Scientist: A methionine on a strand, amid many acidic residues, marks this site on the SMI1/KNR4 family protein SUKH-1 from Micromonosporaceae.

The target is: MVDRTFPPLLAAALAAPFAVGHEGHDFEPFDEFDPAEEVTDWWRAWTGNDAAAEPPFRFFGMDGSGGQATLWVRDPSAPIDAQPVAFLGSEGELAVFARNLGDYVWLLANGVGPLELVDGLDREPQPIPALVALAPGEPRSVEVIAAGTEGLLDELEKFVEQVCNGPFDDDGEPF

The starting minibinder, 64 residues long, is: MTIVEERVEKVLRQARKVYKFIKSPELRRELLELFEFFLENPDDFEKLREFNRQFSKLILEVRK

In silico complex, binder last:
Amino acid sequence: MVDRTFPPLLAAALAAPFAVGHEGHDFEPFDEFDPAEEVTDWWRAWTGNDAAAEPPFRFFGMDGSGGQATLWVRDPSAPIDAQPVAFLGSEGELAVFARNLGDYVWLLANGVGPLELVDGLDREPQPIPALVALAPGEPRSVEVIAAGTEGLLDELEKFVEQVCNGPFDDDGEPF
Amino acid sequence: MTIVEERVEKVLRQARKVYKFIKSPELRRELLELFEFFLENPDDFEKLREFNRQFSKLILEVRK
Repeated sequence: MVDRTFPPLLAAALAAPFAVGHEGHDFEPFDEFDPAEEVTDWWRAWTGNDAAAEPPFRFFGMDGSGGQATLWVRDPSAPIDAQPVAFLGSEGELAVFARNLGDYVWLLANGVGPLELVDGLDREPQPIPALVALAPGEPRSVEVIAAGTEGLLDELEKFVEQVCNGPFDDDGEPF
Repeated sequence: MTIVEERVEKVLRQARKVYKFIKSPELRRELLELFEFFLENPDDFEKLREFNRQFSKLILEVRK
């Protein structure tokens, strides 16, 4: 049986009321991780590499254009909670929101949508008490969370480039 | 712009990129039908998820 069940922290965070800004949610959460076959189909279409192996991603949500919010299983020997949280945008955008799930929940607890932050925060965020209560360990600020991702975006970009089988347009966008 | 309008714009941009490269009238029709499926209720995330799955399969077929 393929285990598609969210880790408890992720399931609880996605179930908490989360409305940020005037637009609502950044990502519509799934009920469970997408099946590996569907992730692989998406990855092959997106990278332009029809022979690509199953990628190390566990998709848990989607933005309004079909971009994927994902746990990035950089180290399969580590627990799923320790894996970074990333974004694979439908037009080739890449982001790493958090070095691990705990920091991702702290980002949400600060009242900041992950994509909202990348797109340019234009409001004063307010902490979300239910998420603050859920988030593990000592409080972590948006600045500290961002610093914790140092180097991870570069690593993700290199991985994506390695799979894409050569140059795209200068923007690196898939087909 | 509303969240729904932004979704439609992003999906339209993707559809336009792919449409340019489809030479098969049958595959062009499939793309248009898939887009119509999404437009029936563009704020329905389950329809967006299904669109995403079928769009990936269509792209792979176009590239055969």

How do they meet?

Colleague: Every structure and binding outcome here is computed, not measured. The binder's helix 1 lies along target D63, G64, S65, S90 and E91. Helix 3 crosses that methionine, M62, and continues along the target helix bearing E38, D41 and A45. Each round is compared with the best design so far, the template.

Scientist: If the binder carried M1I+R13M, would it lose grip on the target?

Colleague: No, its predicted grip stays about the same, and the template stands. Loop position 1 makes no lasting contact either way. In helix 1, methionine gives up R13's salt bridge with target E91, suggesting that this pairing is dispensable.

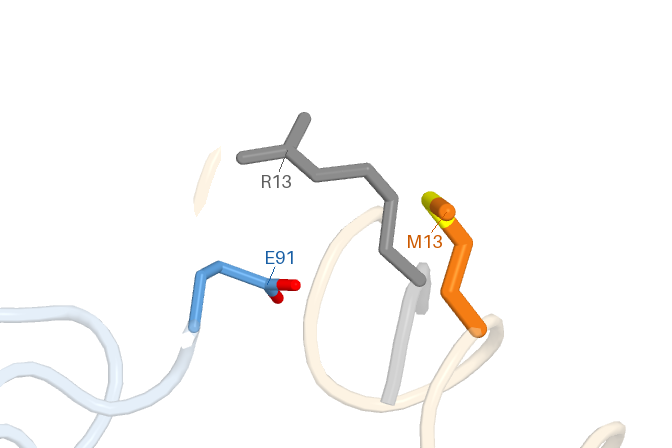
R13M beside target E91, with the old side chain gray, the new one orange and target residues blue. In every panel, a dashed line is a polar contact in that particular model; the description keeps to bonds found in a majority of the models.

Scientist: Is binding lost with K10R?

Colleague: No, it's predicted to be preserved, without gain, so K10 stays. This helix 1 lysine pairs with target D63 and rests against S65. Arginine trades the salt bridge for a hydrogen bond to S65, apparently an even exchange.

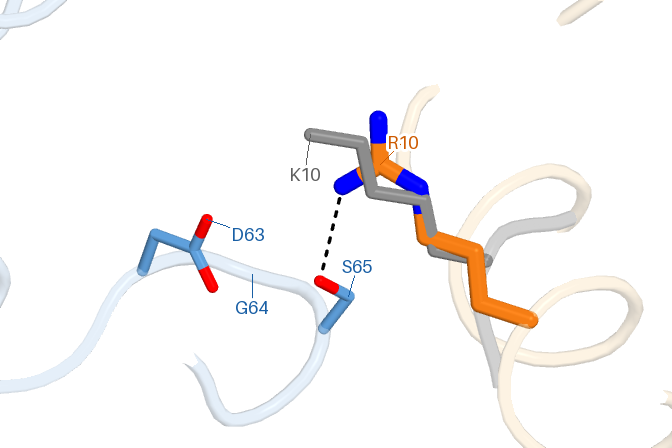
K10R with target D63, G64 and S65.

Scientist: Would K17Y be preferred over the template?

Colleague: No, neither is expected to bind better. Neither lysine nor tyrosine steadily reaches the target from this helix 1 position, and K17 remains.

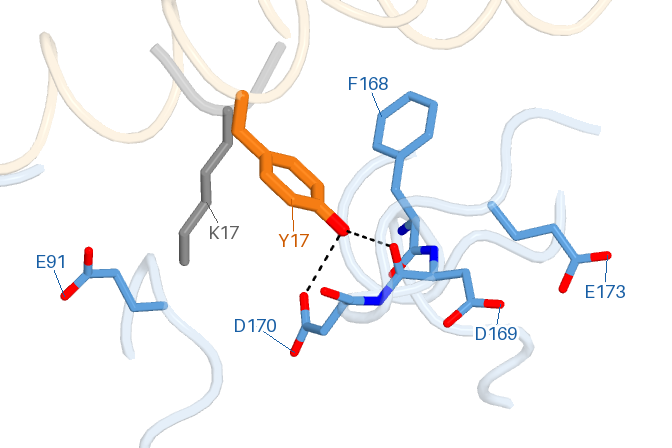
K17Y with target E91, F168, D169, D170 and E173.

Scientist: Rank R13F against the template: which binds more strongly?

Colleague: They look equivalent in the prediction, so R13 stays. Phenylalanine only grazes target E91, again suggesting that arginine's salt bridge there adds little.

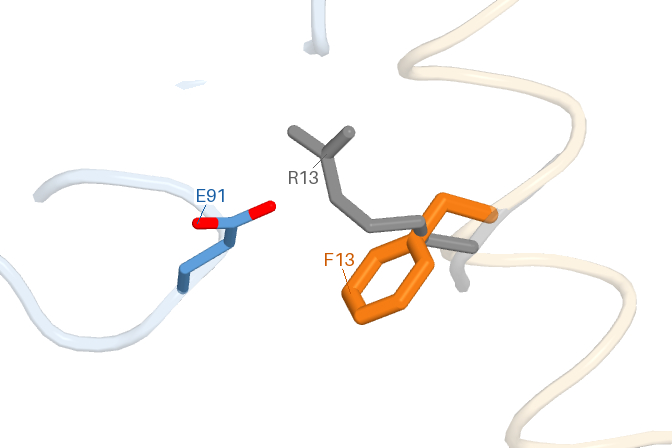
R13F beside target E91.

Scientist: Would K10R+V11D loosen the grip?

Colleague: Yes, the modelled grip loosens, and the pair is dropped. The variant has no reliable placement to read contacts from. Since K10R alone is tolerated, suspicion falls on V11D. The helix 1 valine brushes target G64 and S65, and aspartate would bring negative charge toward an already acidic surface.

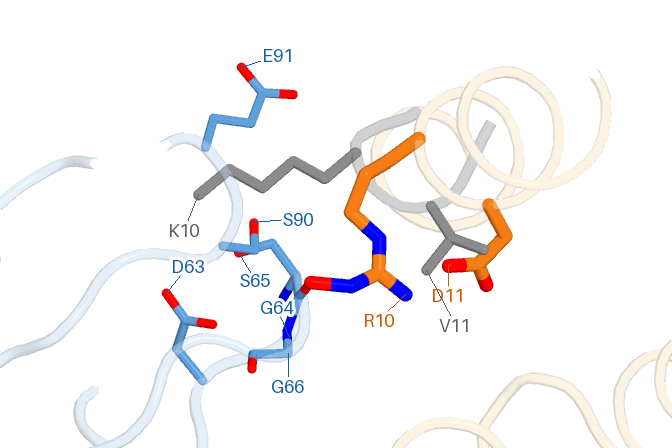
K10R+V11D with target D63 through G66, S90 and E91.

Scientist: Does F21K+R53K cost any binding?

Colleague: No, predicted binding improves, and this becomes the template. In helix 1, K21 lies against target F175, where F21 has no steady contact. In helix 3, K53 keeps arginine's packing and salt bridge with target E38. The new contact may help, but the replacements arrive together, so neither can take the credit.

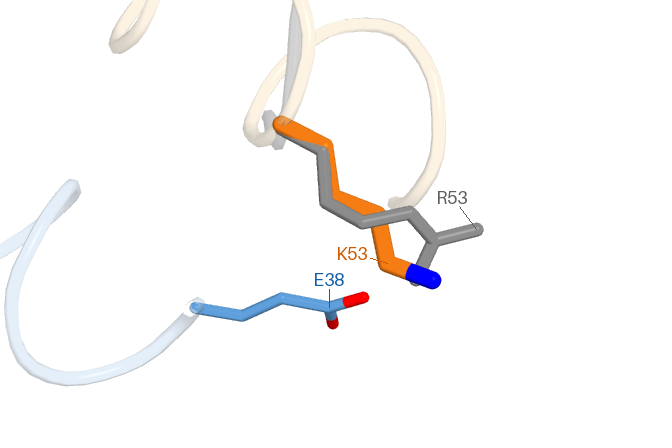
R53K beside target E38.

Scientist: Would R49L be the better choice for engaging the target?

Colleague: No, the template is predicted to bind better and is retained. R49 in helix 3 lies against target F30 and M62 while forming a salt bridge with D34. The variant's placement is uncertain, but leucine offers only a shorter hydrocarbon chain, so the missing charge or reach probably matters.

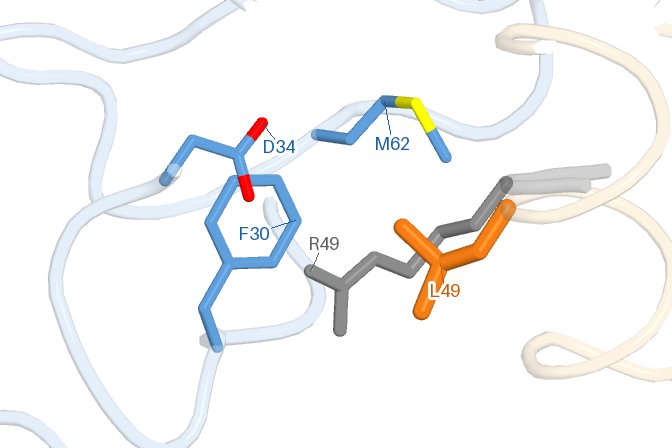
R49L with target F30, D34 and M62.

Scientist: Which binds more strongly, F45L or the template?

Colleague: The template, by computation, so F45 stays. Its ring, on helix 3, covers target E28, F30 and M62. With leucine, no dependable bound arrangement emerges. It may fit that patch less well, though that is only an inference.

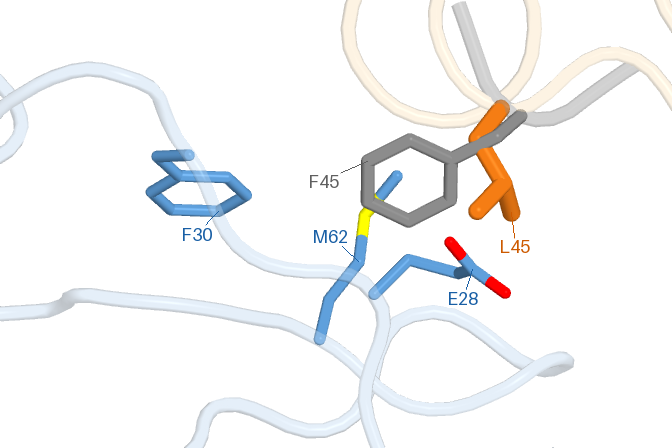
F45L with target E28, F30 and M62.

Scientist: If F45Y were made, would the binder lose grip?

Colleague: No, the expected grip is about the same, and the template is unchanged. Tyrosine keeps target E28 and M62 and exchanges F30 for D63 and G64. Binder S56 and L60 also pick up target D41 and D50, respectively. Added contacts need not mean a better design.

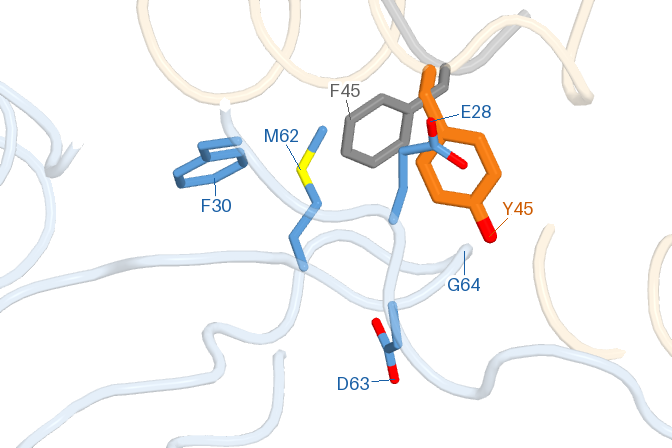
F45Y with target E28, F30, M62, D63 and G64.

Scientist: Is binding lost with L48G?

Colleague: No, it holds level in the model, and the template keeps L48. That helix 3 leucine sits against target M62, G64 and S65, whereas glycine just skims M62. Binder S56 gains contact with target D41, which may compensate, or the leucine may simply contribute little here.

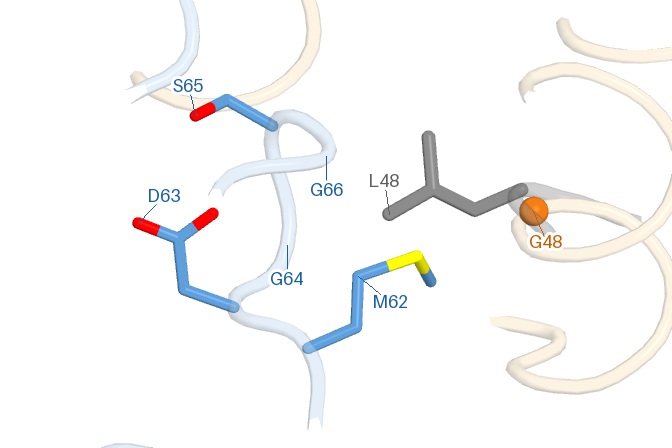
L48G with target M62 through G66.

Scientist: Would K17N+S56Y be preferred over the template?

Colleague: No, the template is predicted to bind far better and stays. K17 hardly reaches target E173, while S56 in helix 3 lightly meets target D41, W42 and A45. The variant cannot be placed with confidence. A bulky tyrosine could wedge the helices apart, although its effect isn't separated from K17N's.

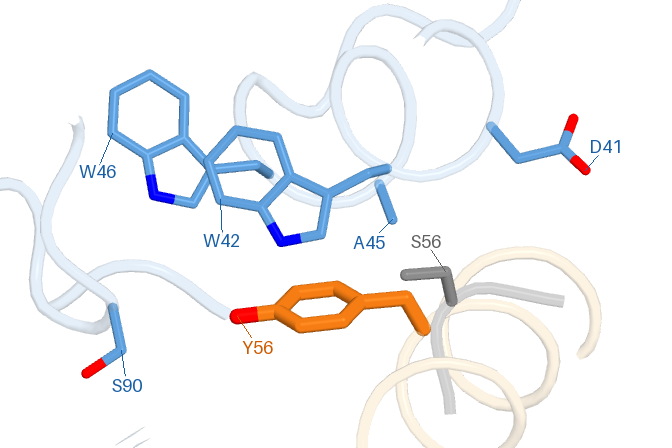
S56Y with target D41, W42, A45, W46 and S90.

Scientist: How does N52F rank against the template?

Colleague: The variant appears stronger in the prediction and becomes the template. N52 in helix 3 touches target M62 and hydrogen-bonds to the backbone of G66. Phenylalanine loses that bond but spreads over M62, G64, S65 and G66. Glycines leave their backbone accessible, which plausibly suits a flat ring. Binder V11 also settles against target S65, and L60 against target A45.

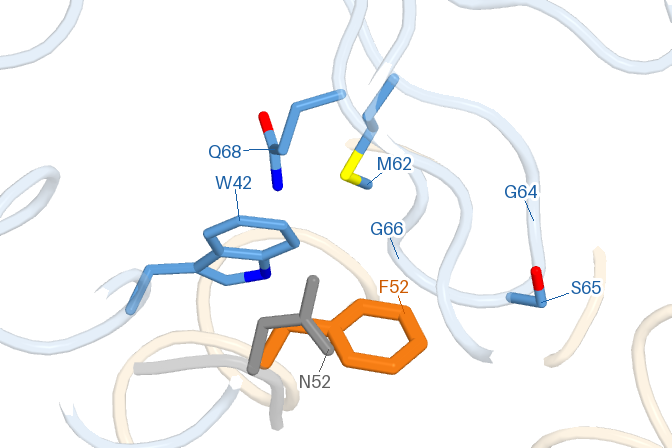
N52F with target W42, M62, G64, S65, G66 and Q68.

Scientist: Would the grip slacken with F45P+L48G?

Colleague: Yes, the computed grip loosens greatly, and neither replacement is kept. In the template, F45 contacts target E28, M62 and G64, and L48 brushes the latter two. The variant has no trustworthy bound position. Proline and glycine both tend to destabilize helices, so together they may unsettle helix 3 while removing packing surface.

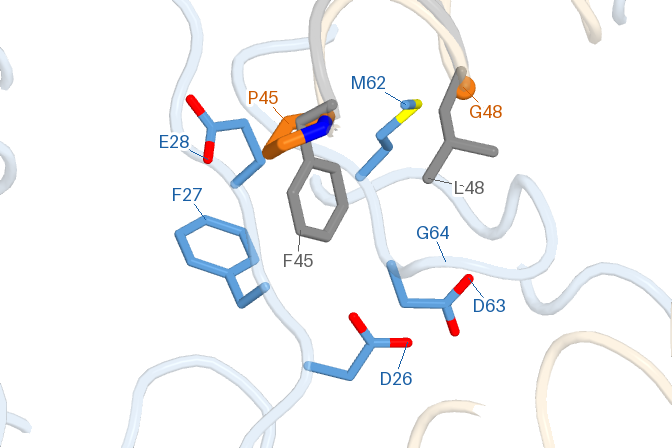
F45P+L48G overlaid on the template's pose, with target D26 through E28 and M62 through G64.

Scientist: Does binding decline with R13F+K53E?

Colleague: Yes, predicted binding falls sharply, so the template stands. The replacements remove the positive partners of target E91 and E38, and the resulting complex is too uncertain to inspect. R13F alone is tolerated on an earlier template, so the likelier cause is the new glutamate repelling E38.

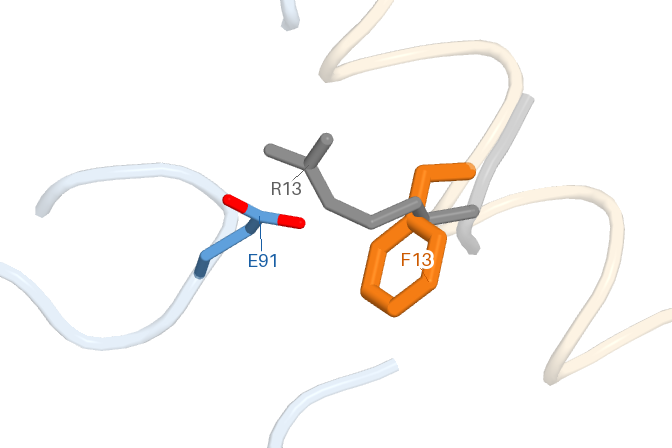
R13F overlaid on the template's pose, beside target E91.

Scientist: Would S56T be favored for engaging the target?

Colleague: Yes, it's expected to bind better and is carried forward. Serine only skirts target D41, W42 and A45, while threonine fits against D41. Its extra methyl group may fill a small gap, one that tyrosine would plausibly overfill.

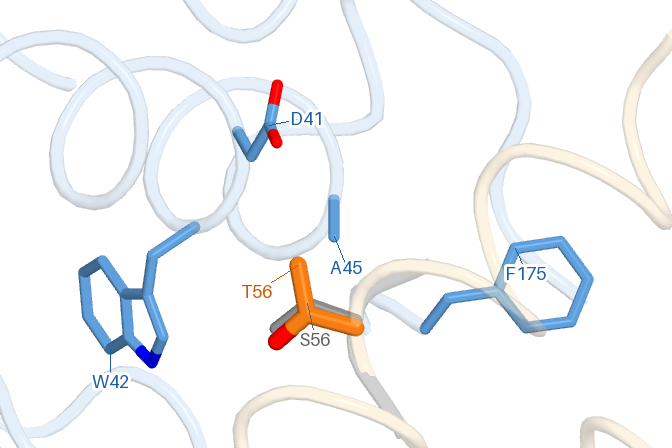
S56T with target D41, W42, A45 and F175.

Scientist: Rank F45P alone against this template: which is stronger?

Colleague: Neither, in the prediction, so F45 remains. Proline keeps target E28 but loses F30 and M62, and binder L48 loses its packing against target G64. A ring therefore seems unnecessary in this template. The setback with F45P+L48G may reflect the combination or the earlier template, and the contacts don't explain why proline is tolerated when leucine fares worse.

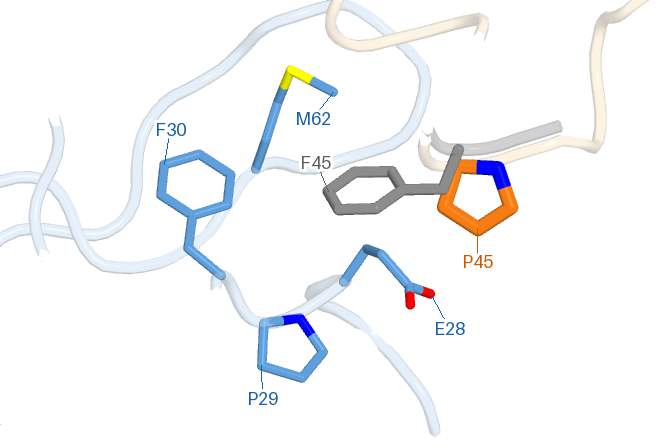
F45P with target E28, P29, F30 and M62.

Scientist: If R7E were made, would it lose grip?

Colleague: Yes, the modelled grip is far weaker, and R7 stays. This helix 1 arginine rests on target G64 and S65, beside acidic D63. No convincing placement emerges with glutamate, but repulsion is a reasonable inference, even though R7 has no salt bridge in this template.

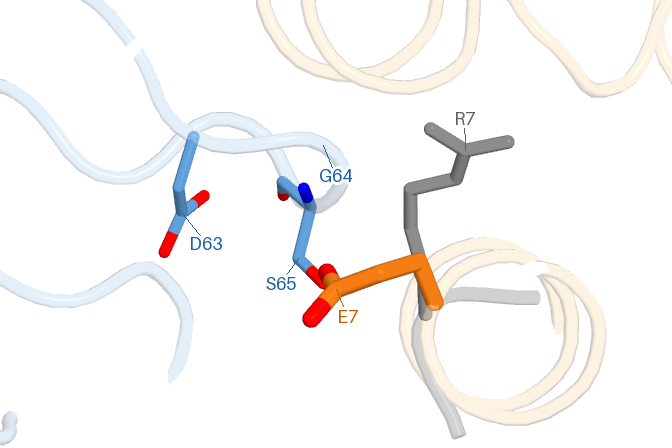
R7E overlaid on the template's pose, with target D63, G64 and S65.

Scientist: Is binding lost with R63I?

Colleague: No, a gain is predicted, making this the template. Binder R63, at the end of helix 3, hydrogen-bonds to the backbone of target R44 and A45, touches A45 and G48, and pairs with D50. Isoleucine simply nestles against G48 and D50, and binder K53 loses its packing against target E38. The contacts alone don't explain the gain. Perhaps arginine's polar bonds scarcely repay the cost of shedding water and immobilizing a flexible chain.

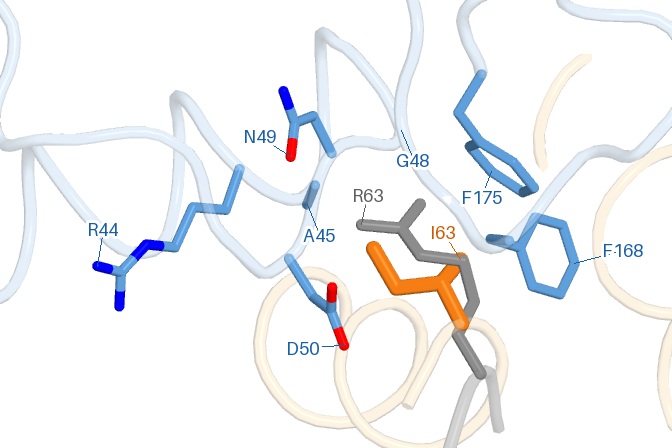
R63I with target R44, A45, G48, N49 and D50.

Scientist: Would E6R+I63R be preferred over the template?

Colleague: No, the template is computed to bind better and is kept. In helix 1, E6 has no stable contact, whereas R6 pairs with target D119. Binder R7 gains salt bridges with target D63 and D119 and contact with S65. Binder R63 recovers its backbone hydrogen bonds and its pairing with target D50. Undoing R63I may outweigh all that, though E6R's own effect isn't isolated.

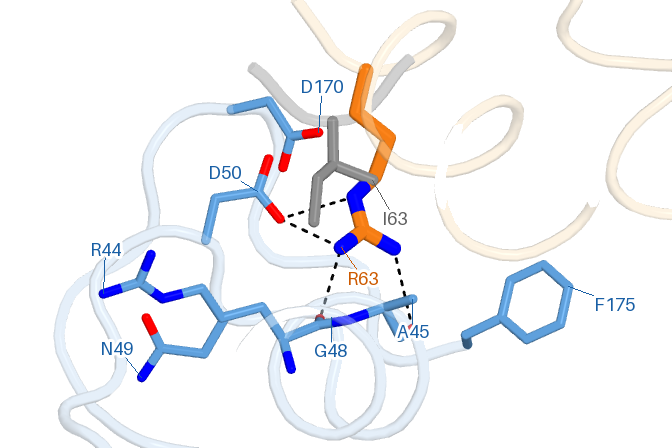
I63R with target R44, A45, G48, N49 and D50.

Scientist: Which design comes out best overall?

Colleague: The one carrying F21K+N52F+R53K+S56T+R63I. It is predicted to bind far better than the start, with a confidently modelled interface.

Its sequence is: MTIVEERVEKVLRQARKVYKKIKSPELRRELLELFEFFLENPDDFEKLREFFKQFTKLILEVIK

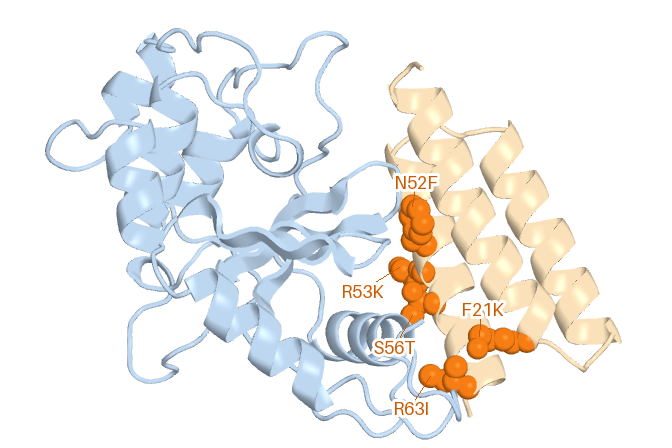
The whole final complex, with the target pale blue, the binder pale orange and side chains that differ from the start as orange spheres.

Scientist: So what does this target want from a binder?

Colleague: The predictions favor close packing along helix 3, with positive charges facing the target's acids. That means an aromatic ring at binder position 52 over target M62 and the glycine-rich stretch beside it, a modest threonine at 56 against target D41, and isoleucine at 63 against target G48 and D50. Binder I59 and L60 add hydrophobic contact around target A45, though neither is varied.

For charge, they favor arginine at 49 toward target D34 and a positive side chain at 53 toward target E38. On helix 1 they favor keeping R7, which pairs with target D26 in the final complex. Binder K21 against target F175 is supported only together with R53K.

Binder positions 10 and 13 look tolerant, while 45 and 48 seem to depend on the replacement and its context. The predictions argue against an acid at 7 and leucine at 45 or 49. From paired replacements, they also caution against acids at 11 or 53, a bulky ring at 56, and proline at 45 combined with glycine at 48. At 52 and 63, they favor a well-fitting nonpolar side chain even at the price of hydrogen bonds.